User: The target is the Activator of Hsp90 ATPase homologue 1/2-like C-terminal domain-containing protein from unclassified Chloroflexota.

Target sequence: MAVETKVIERVITIDAPPATVFRLLTDPAQYVRWKGKLAELEPQPGGKFRVEFASTKDIAAGKYVEVIRDRRVVFTWGWEGNEMVPPGSSTVEIDLEPTGSGTRLRLVHRGLPDGAVTSHTEGWDYFLPRLVDVGAGREPREAPEAEAKR

Starting nanobody binder: EVQLVESGGGLVQPGGSLRLSCAASGRISIFASMGWYRQAPGKGRELVAGISGFSGNTGYADSVKGRFTISRDNAKNTLYLQMNSLRPEDTAVYYCAFKPFSFSDDDDDEYDYWGQGTLVTVSS

The two are predicted to dock like this:
């Protein structure tokens, strides 16, 4: 990165082939297993990206920029109704690389304003482990306060 | 166990300002939704302002829009309500509330944790 700040980058390993991970990223029924309640995903350049979260009623929205089957997904990101991070104002790039029987996933989220970087970093640090769990055939982990609610 | 303690209430003249604080003890995810409610004597509890945990989107009752501002400081585990241009009809006990983040398919908007309340009286 030429800019020294304000890019979120994470690398994770998922115990599933790239085709399985790609479906978890692009198939609405698979996506909501790890992130969101409802997903409207049209994974081709210009297609809709829209995910509604249950407990907060927030809607993340954007458009796909690049989709290469089993290898790469790029979409824009923002929150409906949000002035700081409106739909289309930031970009998520995900690359998949085969590693034996699994997948190395690299996520880059760029273009967030300074005031939004920490919250989105914490968001990805919560959701990416859930993607790892689902990819491995495990139950996705829950948020600690959701457990305490009971 | 989350405990919520409101402060900053008091007696103020019409047109005045107050800032309410809600300090939370215990662990609160940055993804929790938080809000301010109020209850005037003989009336039901009504939502005044809310702030979403993920987006930070805010929402306000029509009666306070443009006059009240909700904010949160996650580092201090504190929710605020800045109340400007106060009117006698804003007189109420103000409660902060917290809804834990959950992935369950729960369309219930009920908050799970409530403070004890802080009284705001707007009177000449």
């Amino acid at each position: 990165m030429a800019v020294e700040t304000k890019v979120i980058e994470r690398v994770i390993t998922i115990d599933a082939p790239p085709a399985t991970v790609f479906r978890l990223l692009t198939d609405p029924a698979q996506y909501v297993r790890w992130k969101g309640k409802l997903a409207e995903l049209e994974p081709q350049p210009g297609g809709k990206f829209r995910v509604e979260f249950a407990s907060t009623k927030d809607i993340a929205a954007g458009k796909y920029v690049e989709v290469i089957r089993d290898r790469r997904v790029v979409f824009t990101w923002g929150w409906e109704g949000n002035e700081m991070v409106p739909p289309g104002s930031s970009t998520v790039e995900i690359d998949l690389e085969p590693t034996g029987s699994g997948t190395r996933l690299r996520l880059v989220h760029r273009g967030l304003p300074d005031g939004a970087v920490t919250s989105h970093t914490e968001g990805w640090d919560y959701f990416l482990p859930r993607l790892v769990d689902v990819g491995a055939g495990r139950e996705p982990r829950e948020a600690p306060e959701a457990e305490a609610k009971r | 166990e989350v405990q919520l303690v409101e402060s900053g209430g008091g007696l103020v003249q019409p047109g005045g300002s107050l800032r309410l604080s809600c300090a939370a003890s215990g662990r609160i995810s940055i993804f929790a939704s938080m809000g301010w409610y109020r209850q005037a004597p003989g009336k039901g509890r009504e939502l005044v302002a809310g702030i979403s945990g993920f987006s930070g989107n805010t929402g306000y009752a029509d009666s306070v829009k443009g006059r009240f501002t909700i904010s949160r400081d996650n580092a201090k585990n504190t929710l605020y309500l800045q109340m400007n241009s106060l009117r006698p009809e804003d007189t109420a006990v103000y409660y902060c509330a917290f809804k834990p983040f959950s992935f369950s398919d729960d369309d219930d908007d009920e908050y799970d944790y409530w403070g004890q309340g802080t009284l705001v009286t707007v009177s000449s």

Model: All structures and binding effects here are computed predictions, not measurements.

User: Binder S55, in CDR2, hydrogen-bonds to target D58 and N82 and rests against W79. Does binding go down after S55T?

Model: Yes, predicted binding goes down, and no reliable pose emerges. Threonine keeps the hydroxyl, but its extra methyl may crowd the site. The starting design remains the reference.

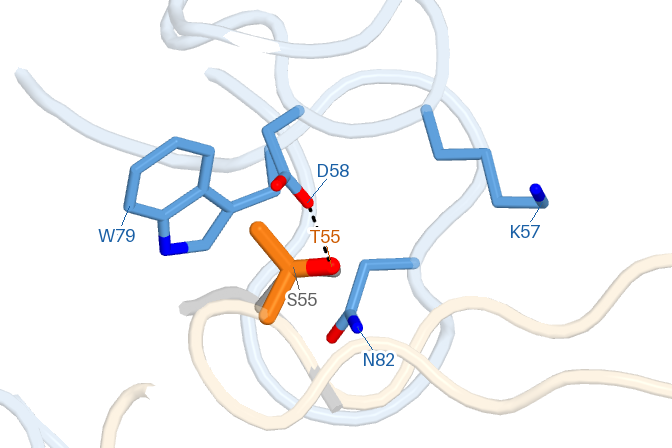
S55T is shown near target D58, W79 and N82, with the old side chain gray, the new one orange and target residues blue. Only one of the repeated predictions is pictured each time, with dashes for its possible hydrogen bonds; a bond that most other predictions lack is treated as absent in the text.

User: Binder F101, in CDR3, contacts target S55, Y126 and A143. Does F101Y weaken binding?

Model: No, it is predicted to strengthen binding greatly, and this variant becomes the reference. Y101 lies against target S55, T56 and Y126, while binder F54 gains a backbone hydrogen bond to target D58. A ring with a hydroxyl may better suit these polar neighbors, though no hydrogen bond from that hydroxyl appears.

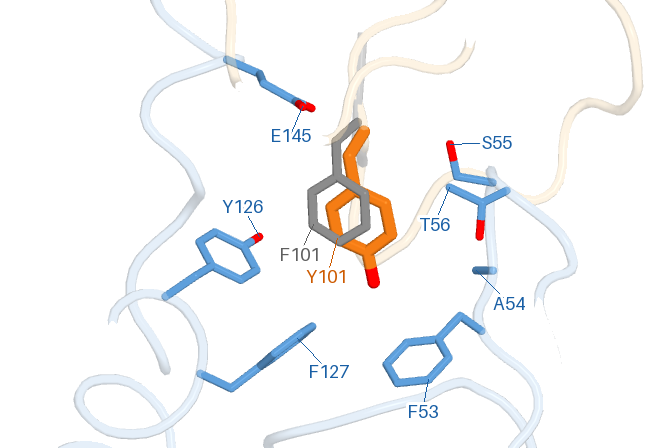
F101Y is shown with target S55, T56 and Y126.

User: Binder I28, in CDR1, has no stable contact, while binder S55 bonds to target D58 and N82. After I28F/S55H, is binding tighter or looser?

Model: Much looser, the predictions suggest, with no dependable pose. Histidine may be too bulky where threonine is already disfavored, but the two edits' effects cannot be separated.

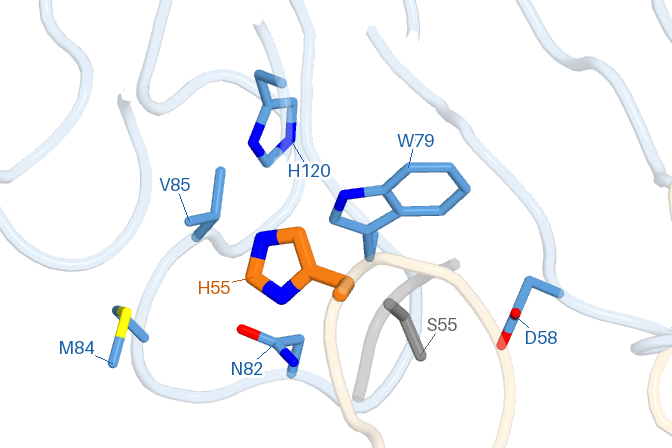
S55H is overlaid on the reference pose beside target D58, W79 and N82.

User: Binder F54 nestles among target F53, T56, D58, W79 and F127. Classify F54R as affinity-enhancing, affinity-reducing or neutral.

Model: Strongly affinity-reducing, as modeled. Arginine forms a salt bridge with target D58 but loses T56 and F127. The pose shifts, and binder S55 loses its backbone bond to target D58. A charge pair apparently cannot replace a ring in this largely aromatic pocket.

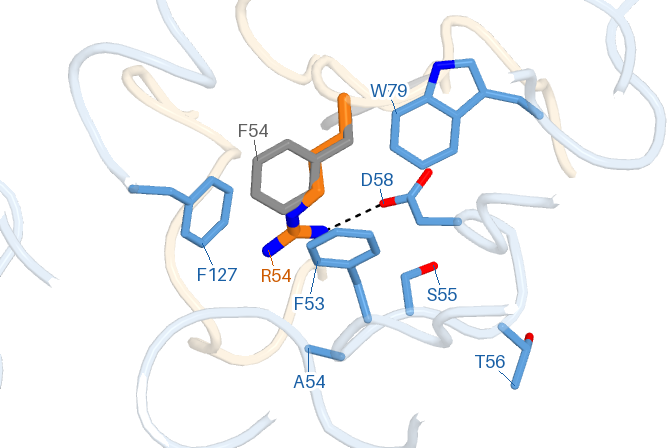
F54R is shown among target F53, D58, W79 and F127.

User: Binder S55 sits against target D58 and W79. Explain what S55V does to binding.

Model: It severely impairs predicted binding, leaving the binder's placement uncertain. Valine is branched like threonine and also lacks the hydroxyl that bonds to target D58, which may explain the larger penalty.

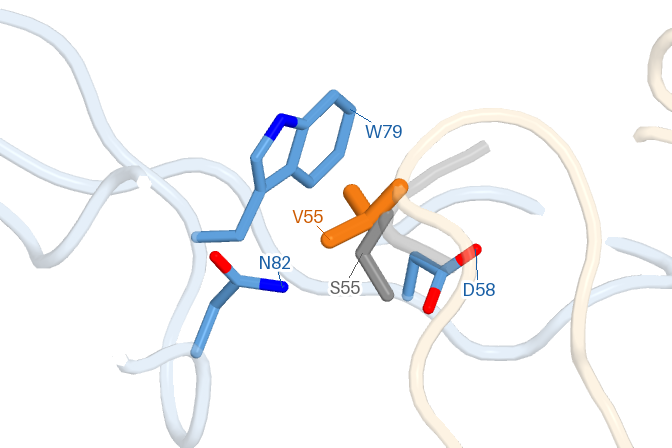
S55V is overlaid on the reference pose near target D58, W79 and N82.

User: Binder G53 grazes target T56 and D58, and binder S104 has no lasting contact. Does binding drop after G53N/S104T?

Model: Yes, it is predicted to drop. N53 finds no steady partner, and T104 only brushes target A54. The pose moves, costing binder F54 its contact with target T56 and its backbone bond to D58. Glycine may help CDR2 take its shape, although either edit could be responsible.

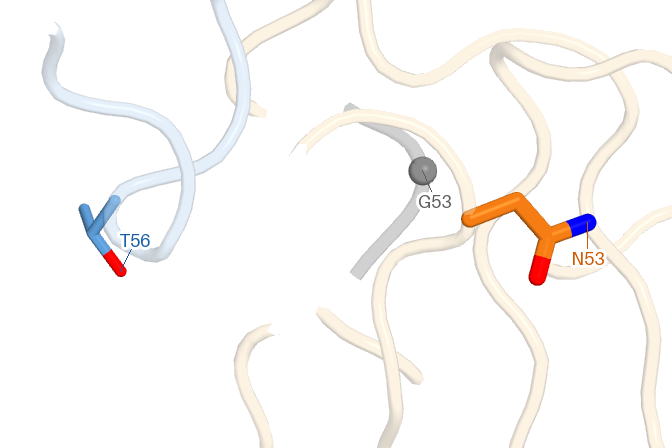
G53N is shown beside target T56.

User: Binder S52 hydrogen-bonds to target D58. Does S52D weaken binding?

Model: Yes, predicted binding weakens sharply, and no convincing pose remains. Replacing a hydrogen-bond donor with a carboxylate probably repels the negatively charged target D58.

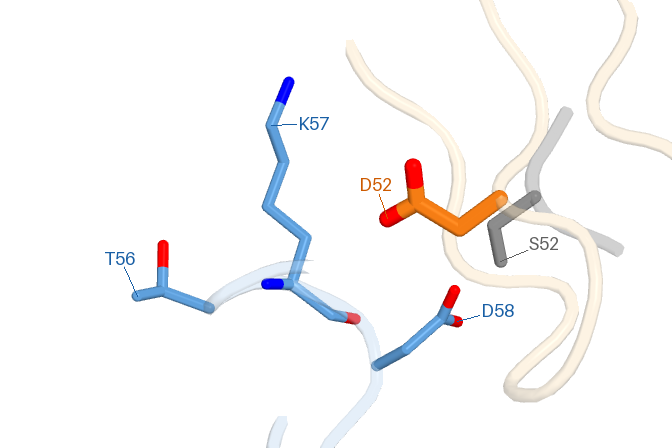
S52D is shown with target T56, K57 and D58.

User: Binder S104 makes no consistent contact. After S104Y, does the binder hold the target more or less tightly?

Model: Less tightly, by prediction. Y104 merely skims target K37 and R130. In a shifted pose, binder S55 and N57 gain hydrogen bonds to the backbone of target K57, but binder F54 loses target T56, and binder Y101 loses target S55 and Y126. The added bulk may displace more useful packing.

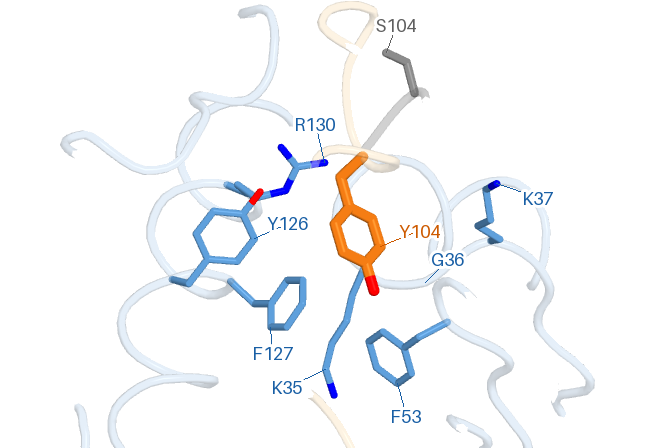
S104Y is shown near target K37 and R130, with the reference binder overlaid on the new pose.

User: Binder G53 lightly touches target T56 and D58, while binder Y101 meets target S55, T56 and Y126. How would you classify G53R/Y101F?

Model: Affinity-reducing, in the predictions. R53 forms a salt bridge with target E122, but the pose changes, F101 has no stable contact, and binder F54 loses its backbone bond to target D58. Undoing the favorable F101Y probably contributes, while arginine's own effect is unresolved.

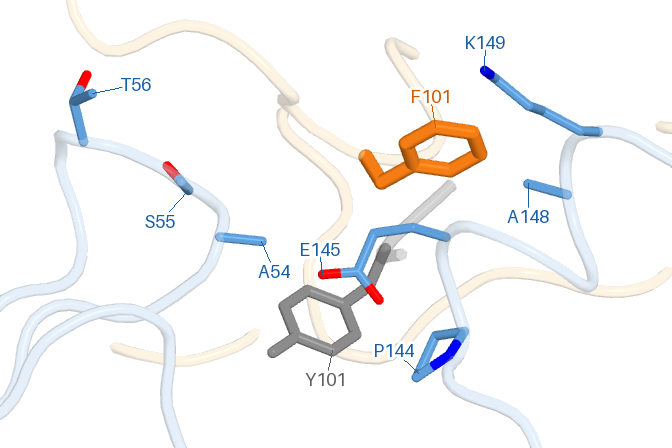
Y101F is shown with target S55, T56 and E145.

User: Binder I28 has no regular partner on the target. Explain what I28V does to binding.

Model: It leaves predicted binding about unchanged, so the reference keeps I28. V28 just reaches target E145, and binder Y101 adds contact with target F127. Position 28 seems peripheral enough for this trim to matter little.

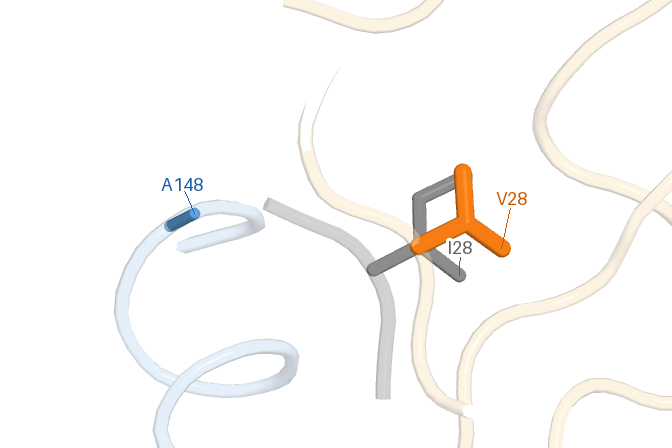
I28V is shown near target A148.

User: Binder S55 bonds to target D58 through both side chain and backbone. Does binding go down after S55G?

Model: Yes, computed binding falls steeply, without a trustworthy pose. Glycine removes the hydroxyl and may loosen the loop. Together with threonine, histidine and valine, it suggests that this site needs both serine's small size and its hydroxyl.

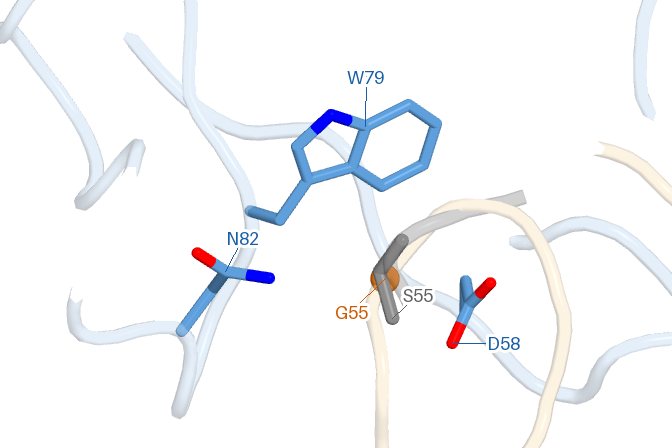
S55G is shown with target D58, W79 and N82.

User: Binder I28 lacks a steady contact, and binder F103 leans on target F127 and R130. Does I28S/F103D weaken binding?

Model: No, it strengthens predicted binding, and both edits join F101Y in the reference. S28 grazes target E145. D103 hydrogen-bonds to target Y126 and forms a salt bridge with R130, while binder D107 gains one with target K57. Matching the arginine's positive charge is a plausible reason, but neither edit is assessed alone.

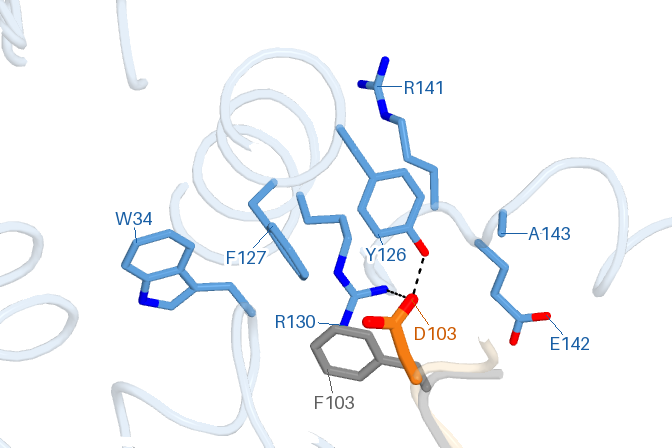
F103D is shown with target Y126, F127 and R130.

User: Binder F54 still occupies the pocket lined by target F53, W79 and F127. After F54K, is binding tighter or looser?

Model: Far looser, as modeled, and the binder cannot be placed reliably. As with arginine, a flexible, charged side chain seems a poor substitute for a hydrophobic ring, even with target D58 nearby.

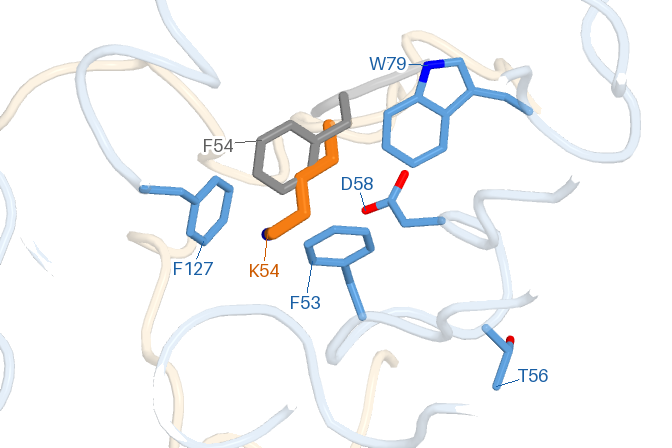
F54K is shown among target F53, D58, W79 and F127.

User: Binder Y101 now contacts target S55, T56, Y126 and F127. Is Y101T affinity-enhancing, affinity-reducing or neutral?

Model: Strongly affinity-reducing, by prediction. T101 retains only target Y126, the pose shifts, and binder D103 loses its hydrogen bond to that residue. A hydroxyl apparently offers little here without the ring's reach and surface.

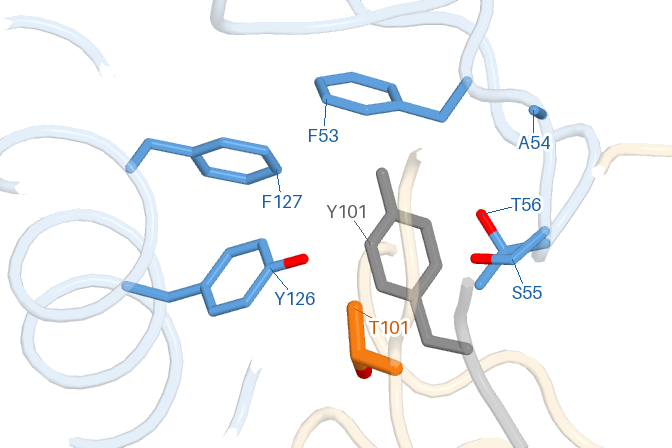
Y101T is shown with target S55, T56, Y126 and F127.

User: Binder S29, in CDR1, rests against target E145. Explain what S29F does to binding.

Model: It enhances predicted binding, and this variant becomes the reference. F29 itself hardly touches target E145, but binder I30 and F31 gain backbone hydrogen bonds to that residue. Binder R27 now meets target A148, while binder D107 loses its salt bridge to target K57. The ring's own contacts do not explain the gain, which may come from repositioning CDR1.

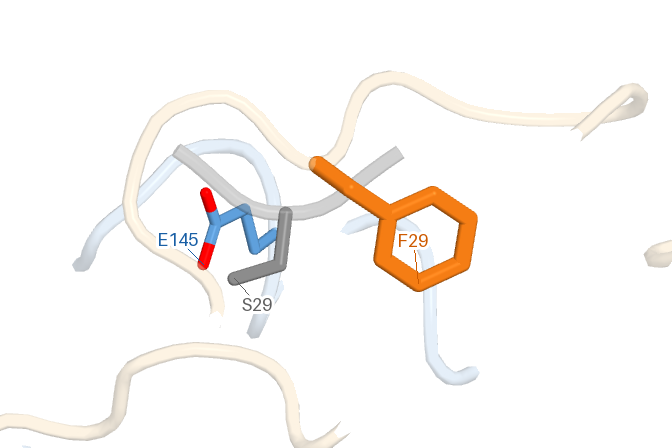
S29F is shown beside target E145.

User: Which design is best overall?

Model: The one carrying I28S/S29F/F101Y/F103D. It is predicted to bind far better than the starting design, with a confidently modeled interface.

Its sequence: EVQLVESGGGLVQPGGSLRLSCAASGRSFIFASMGWYRQAPGKGRELVAGISGFSGNTGYADSVKGRFTISRDNAKNTLYLQMNSLRPEDTAVYYCAFKPYSDSDDDDDEYDYWGQGTLVTVSS

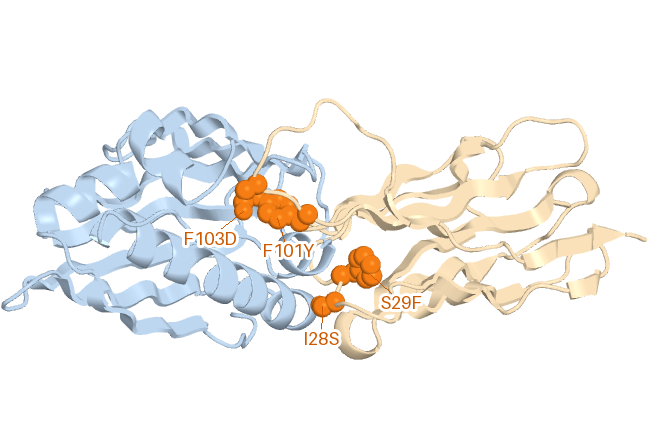
The final complex shows the target in pale blue and the binder in pale orange, with the I28S/S29F/F101Y/F103D side chains as orange spheres.

User: What does this target want from a binder?

Model: In CDR2, the predictions favor a hydrophobic ring at binder position 54, set among target F53, W79 and F127. They favor serines at binder positions 52 and 55, small donors that bond to target D58.

In CDR3, they favor tyrosine at 101, beside target S55 and T56. Aspartate at binder position 103 complements target Y126 and R130, though its support comes only alongside I28S. In CDR1, they favor phenylalanine at 29, perhaps for helping the neighboring backbone engage target E145.

They disfavor positive charge at binder position 54, negative charge at 52, enlarging or removing the side chain at 55, and losing the ring at 101. Tyrosine at 104 is also disfavored, as, less certainly, is replacing G53. A new salt bridge is not expected to help if it comes at the cost of the aromatic packing.